Side-chain substitutions in a minibinder for a plasmid stabilization protein

The target is a plasmid stabilization protein from Flavobacterium.

Target sequence: MKIIWSAEAKYTFYSNRNYLLHHWNQETAKKFLENTIHTINLLIQNPYLGKYKMDLKCNVVLISKQISLHYEIHNDSIVLIIFWDNRQKPKN

Starting binder sequence: SGRRFVKKLIRELKKLVEDSVGDPKLIELTDKMMSALLGAAPLMDFKKLYEEFYDIAEKKHGDHPKSKEIKNLAMDVAIEYMIWLDDKDIEGDD

Backbone model:
């Protein structure tokens, strides 16, 4: 099972990391990175770890209490879509 | 390109440590990061190198003026390794 980073996933990962560095601390940003690495490793072993959300048409797994990872499952790959800050209001 | 960028960041991290805190263990860890990159080590193995580096930088050098920069650059290395490792078969070697 292969991991593919979408452009939006890369952008939002760095956006969340930078937010944590500037508005919290380095330790919080470090933990976000460590949790992300751990979660990706779990997804390779079990792609269905996250919950499927029909309204989003993708799977969602928590990285932390504040940040969720949205991803899609394909035949031989997992596509990372967005690192969503749960404090943001839904756009619709 | 992605592997080349990770190499660049590791070299910058090594030089930053050499020019500031000079800690031989931190320098050794940057060499291990380079070896892991060249060997495409599993992400969990690289994570352990990063965690050991960060912990030493924090515990031994937390009051140093460059400590924040050193830890931030180490984090950037780990992020770019994670992304590169997923895409490496697409980009190929330098």
């Amino acid at each position: 099972m292969k991991i593919i980073w979408s452009a939006e996933a890369k952008y939002t990962f760095y956006s969340n990391r930078n937010y944590l560095l500037h508005h919290w601390n380095q330790e919080t940003a470090k933990k976000f990175l460590e949790n992300t690495i751990h979660t990706i490793n779990l997804l390779i072993q079990n792609p269905y770890l996250g919950k499927y959300k029909m309204d989003l048409k993708c799977n969602v797994v928590l990285i932390s209490k504040q940040i969720s990872l949205h991803y899609e499952i394909h035949n031989d790959s997992i596509v990372l879509i967005i690192f969503w800050d749960n404090r943001q209001k839904p756009k619709n | 390109s992605g592997r080349r960028f990770v190499k660049k960041l590791i070299r910058e991290l090594k030089k930053l440590v050499e020019d500031s805190v000079g800690d031989p263990k931190l320098i050794e860890l940057t060499d291990k990061m380079m070896s892991a990159l060249l060997g495409a080590a599993p992400l969990m193995d690289f994570k352990k190198l990063y965690e050991e580096f960060y912990d030493i930088a924090e515990k031994k050098h937390g009051d140093h003026p460059k400590s924040k920069e050193i830890k931030n650059l180490a984090m950037d290395v780990a992020i770019e390794y994670m992304i590169w490792l997923d895409d490496k078969d697409i980009e190929g070697d330098d």

All structures and outcomes here come from computed predictions, not from measurements.

1. Suppose the binder takes on Y54W. Would that be an upgrade for binding? Yes, a predicted upgrade. On the binder's helix 3, tyrosine rests against the target's K30, and the larger tryptophan reaches the target's Q26 as well, which may explain the gain. This variant becomes the parent sequence, the best design so far and the base for the next step.

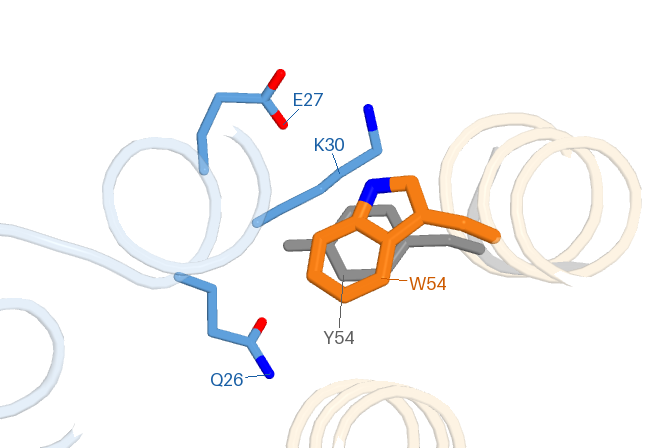
Y54W beside target Q26, E27 and K30, with the old side chain gray, the new one orange and target residues blue. These views use one predicted model apiece and draw its polar contacts as dashes; some don't hold up in repeat predictions, and the text doesn't count them.

2. Would N72L, on helix 4, disrupt binding to the target? No, predicted binding looks undisturbed. Leucine gives up asparagine's hydrogen bond to target Q26 and only grazes target R17, L21 and Q26. That bond seems dispensable, but with nothing gained, the parent sequence stays.

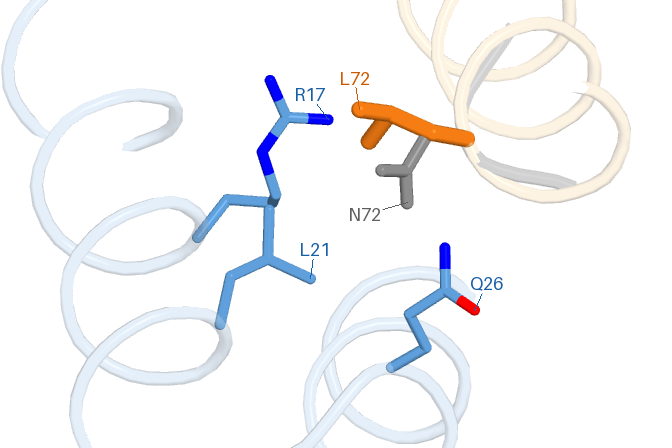
N72L with target R17, L21 and Q26.

3. Could L43W, E51W, D86I and D87F cost the binder some of its grip? Yes, the predicted grip loosens sharply. In the parent sequence, L43 touches target I37, while D86 lies against target I3 and W5 and hydrogen-bonds to the latter. The variant cannot be placed reliably, so its contacts are unknown and no one substitution can be blamed. All four are dropped.

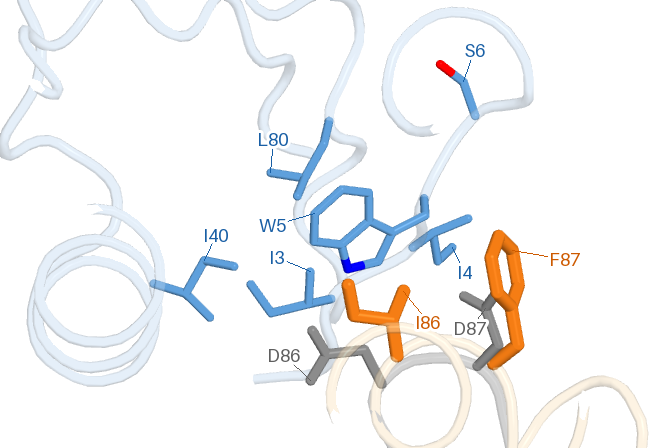
D86I and D87F laid onto the parent's pose, near target I3, I4 and W5.

4. Suppose E51K is swapped in on helix 3. Would binding improve? No, the prediction is more of a wash. Glutamate sits near the target's negative E34, whereas lysine ends up near its positive K30. One repulsion apparently replaces another, and E51 stays.

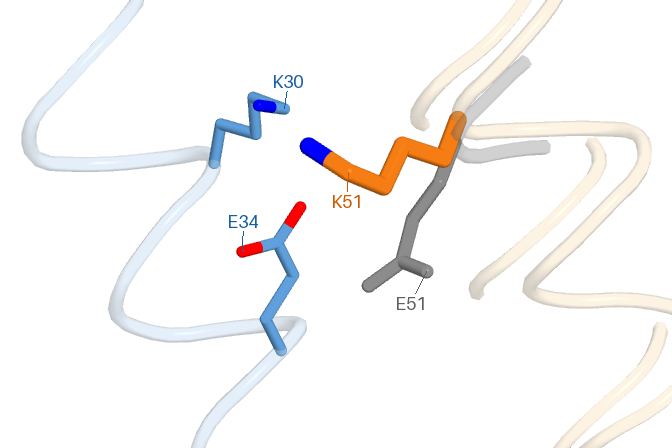
E51K with target K30 and E34.

5. Would M75F disrupt binding? Yes, predicted binding is badly disrupted. This helix 4 methionine nestles against target R17, A29 and K30, and phenylalanine keeps the first two while trading K30 for target L33. That modest shift hardly explains so large a drop, though a rigid ring may fit poorly where a flexible chain can adapt. M75 is retained.

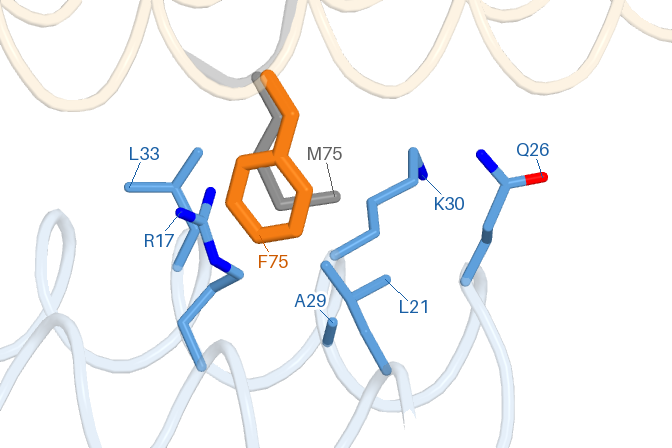
M75F among target R17, A29, K30 and L33.

6. Could M75E loosen the binder's hold? No, the modelled hold stays as before. Glutamate loses the contact with target K30, but still meets target R17 and A29 and forms a salt bridge with the arginine. The site seems to accept an unbranched, flexible side chain, even an acidic one. The parent sequence is unchanged.

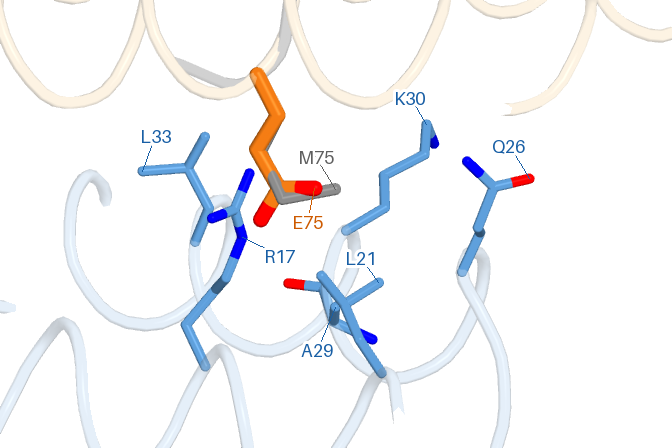
M75E among target R17, A29, K30 and L33.

7. Suppose K47W, M75Y, D76Y and E80D arrive together. Is that an upgrade? No, it is a large predicted downgrade, and none is kept. W47 and Y75 both add contact with target L33, Y75 hydrogen-bonds to the backbone of target A29, and D80 preserves the bond to target Y14. However, D76Y removes a salt bridge with target R17, and binder M44, Y50 and M82 lose touch with target N41, L33 and I40, respectively. Step 5 makes the ring at position 75 a plausible contributor.

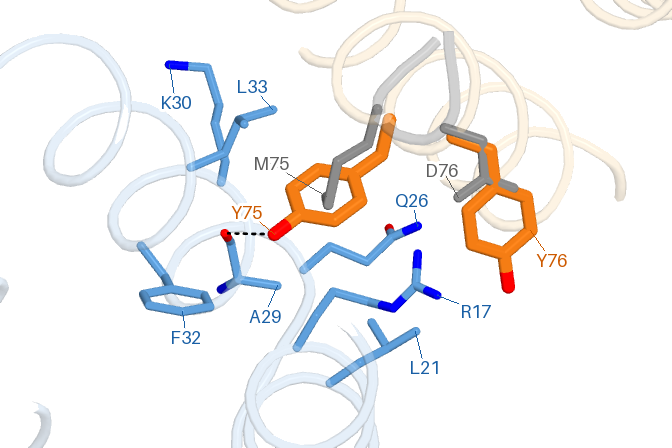
M75Y and D76Y with target R17, A29, K30 and L33.

8. Would Y50V, N72L, A78I and I79F interfere with binding? Yes, severely, according to the prediction. L72 settles against target R17 and L21, I78 makes only faint contact, and position 79 exchanges target R17 for W5. On helix 3, the short V50 no longer reaches target L33, while L43, M44 and K47 each lose a contact. Added bulk on helix 4 may be lifting helix 3 away, or the missing ring may leave it unsupported. The set is discarded.

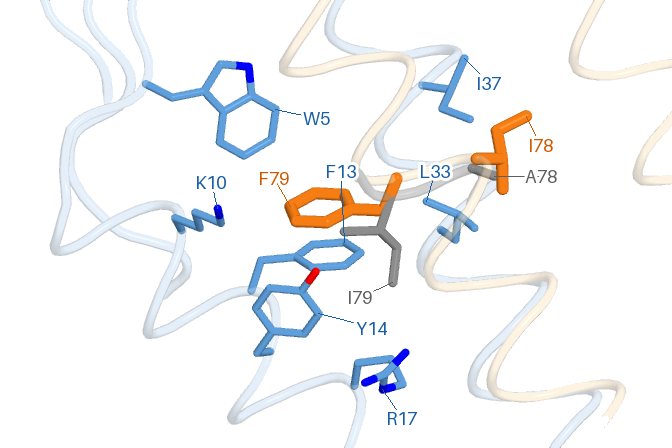
I79F and A78I with target W5, F13, Y14, R17, L33 and I37.

9. Could M44N, K47W, K68S and K71N weaken the grip? No, the computed grip is much the same. The shorter N44 and N71 pull back from target N41 and Q26, respectively, though S68 keeps the backbone hydrogen bond to Q26. Binder Y50 and M82 also lose some packing. Perhaps in compensation, W47 reaches target L33 and binder E51 pairs with target K30. The parent sequence stands.

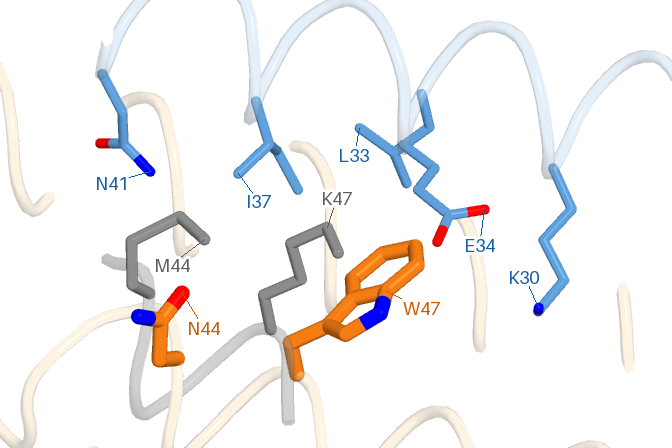
K47W and M44N with target L33, E34, I37 and N41.

10. Suppose the substitution is Y50F. Would that help binding? Yes, it is predicted to help. The helix 3 ring, previously against target L33, now lies along target K30 too, and binder W54 gains a hydrogen bond to target E27. Without its hydroxyl, the ring may sit more comfortably on the leucine and the lysine's hydrocarbon stem. Y50F joins the parent sequence.

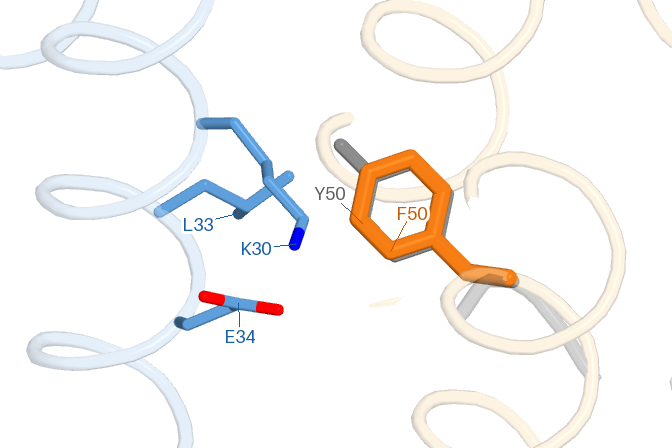
Y50F with target K30, L33 and E34.

11. Would W54Y, I83F, D86G and D87N disrupt binding? No, they enhance predicted binding, and all four carry forward. F83 extends isoleucine's contacts with target W5 and K10 to F13 and Y14, an aromatic patch that should suit a ring. G86 gives up aspartate's hydrogen bond to target W5, but N87 leans on that residue and bonds to its backbone. The salt bridge with target K10 passes from binder D87 to E91, while Y54 loses the bond to target E27. The credit belongs to the group, since no substitution is isolated here.

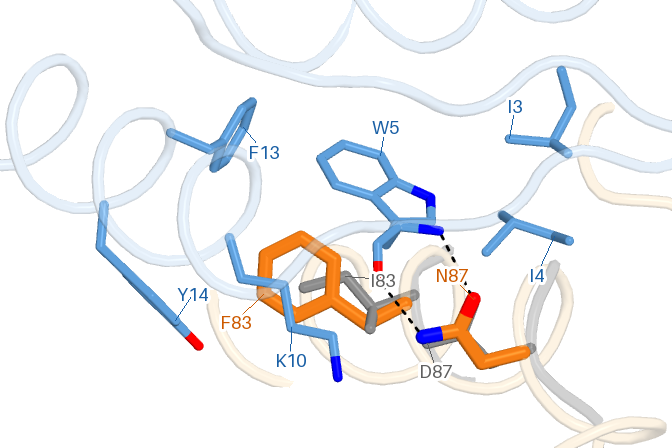
I83F and D87N with target W5, K10, F13 and Y14.

12. Could E51R cost the binder some grip? No, the grip is expected to stay as before. Arginine turns the like-charge pairing with target E34 into a salt bridge. That sounds favorable, but competition from water may leave such a bridge worth little. The parent sequence keeps E51.

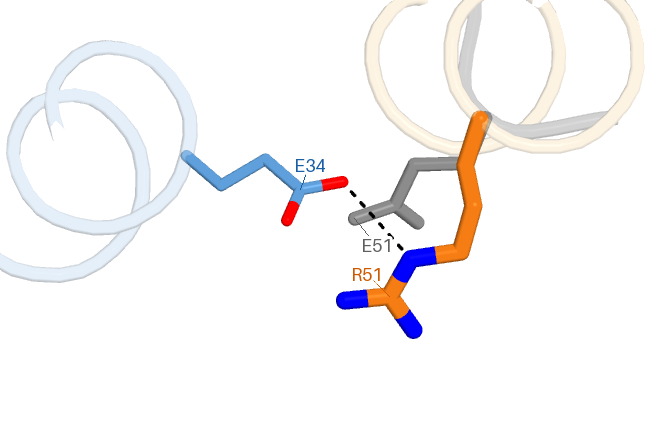
E51R beside target E34.

13. Suppose M44S, K68L, M82R and F83D are swapped in. Would that be an upgrade? No, a steep predicted downgrade, and the set is rejected. In the parent sequence, M82 contacts target W5, F13, L33, T36 and I40, with F83 on the neighboring aromatic patch. Putting charges on this largely nonpolar surface is probably costly, but the variant has no trustworthy bound structure to confirm that reading.

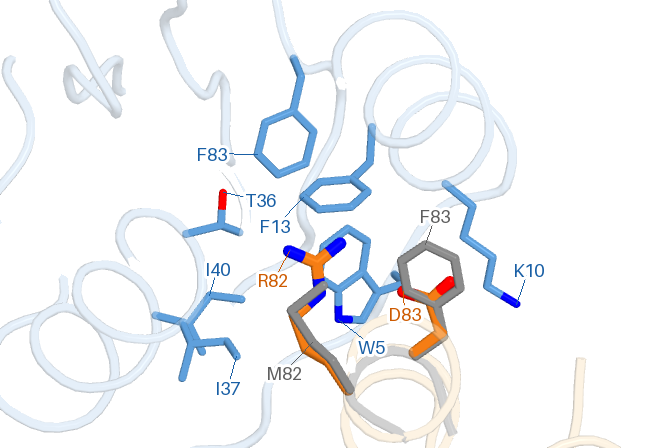
M82R and F83D laid onto the parent's pose, near target W5, K10, F13, T36 and I40.

14. Would Y54W disturb binding in the current parent sequence? No, modelled binding looks unaffected. Both rings touch target Q26 and K30, and binder M75 shifts from target L33 to R17. Unlike in step 1, tyrosine already reaches Q26, which may leave tryptophan little to add. Y54 stays.

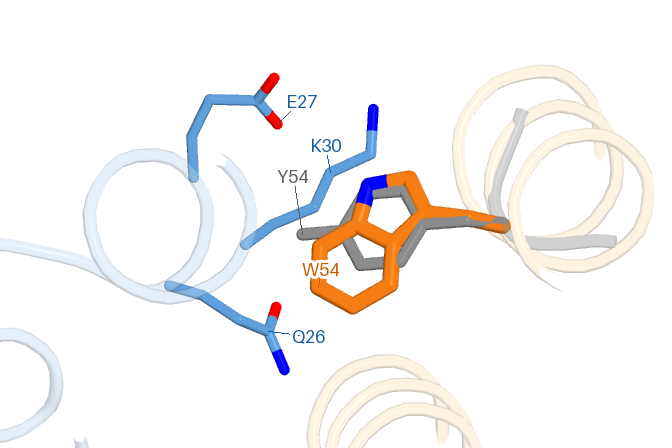
Y54W with target Q26, E27 and K30.

15. Could E51N, K68L, E80I and G86V loosen the grip? Yes, the predicted grip weakens greatly. N51 hydrogen-bonds to target E34, L68 retains the backbone bond to target Q26, and V86 presses on target I3 and W5, which glycine only skims. Against that, I80 cannot hydrogen-bond to target Y14, and binder E91 loses its salt bridge with target K10. Those losses, or crowding by the branched valine, may outweigh the new contacts. None of the four is adopted.

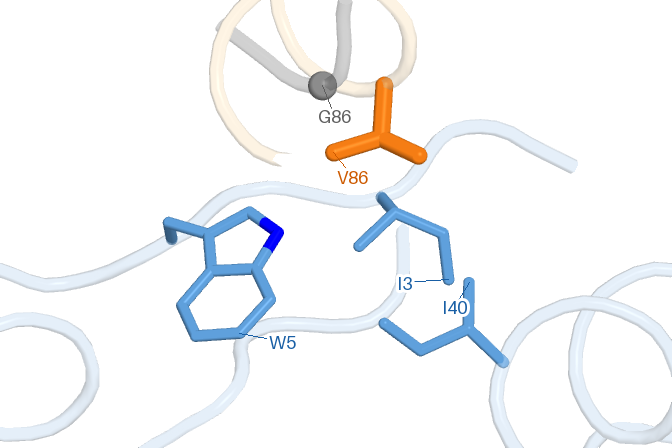
G86V with target I3, W5 and I40.

16. Suppose the binder carries Y54Q. Would binding benefit? No, it is predicted to be a wash. Glutamine keeps the contact with target K30 but lets go of target Q26, and the bridge between binder E91 and target K10 disappears. Neither that bridge nor a ring at position 54 seems essential here, and the parent sequence remains.

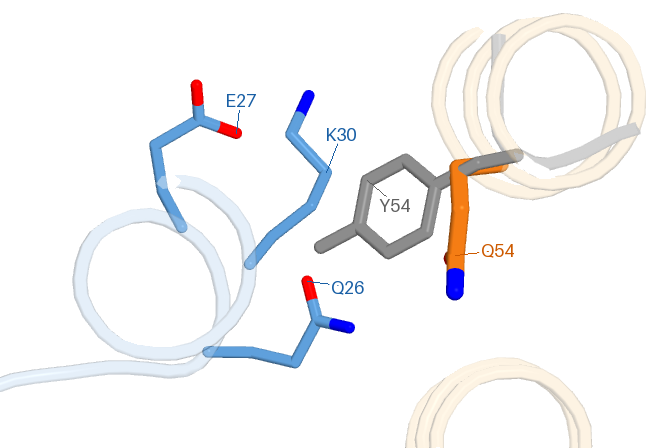
Y54Q with target Q26, E27 and K30.

The best design overall is the one from step 11. It differs from the start by Y50F, I83F, D86G and D87N, ranks far above it in predicted binding, and has a confidently modelled interface.

Final binder sequence: SGRRFVKKLIRELKKLVEDSVGDPKLIELTDKMMSALLGAAPLMDFKKLFEEFYDIAEKKHGDHPKSKEIKNLAMDVAIEYMFWLGNKDIEGDD

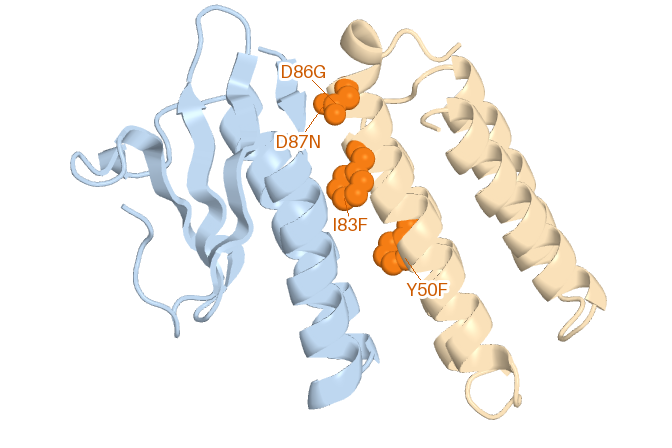
The whole final complex, with the target pale blue, the binder pale orange and side chains that differ from the start as orange spheres.

For this target, the predictions favor a nonpolar core spread over two binder helices. On helix 4, I79, M82 and F83 cover the target's W5, F13, Y14 and L33. On helix 3, phenylalanine is preferred to tyrosine at position 50, against target K30 and L33, while L43 and K47 cover target I37. Binder position 75 does best with a flexible chain, either methionine or glutamate.

Around that core, the favored design pairs binder D76 with target R17, E80 with target Y14, and N87 with the backbone of target W5. These residues, like F83 and G86, are only tested in combination, so their individual worth is uncertain. Binder positions 51, 54 and 72 are more forgiving, and reversing the charge at 51 brings no predicted gain.

The predictions argue against an aromatic ring at binder position 75. More tentatively, because the evidence comes from grouped substitutions, they also disfavor charges at 82 and 83, a small side chain at 50, and branched nonpolar residues at 86.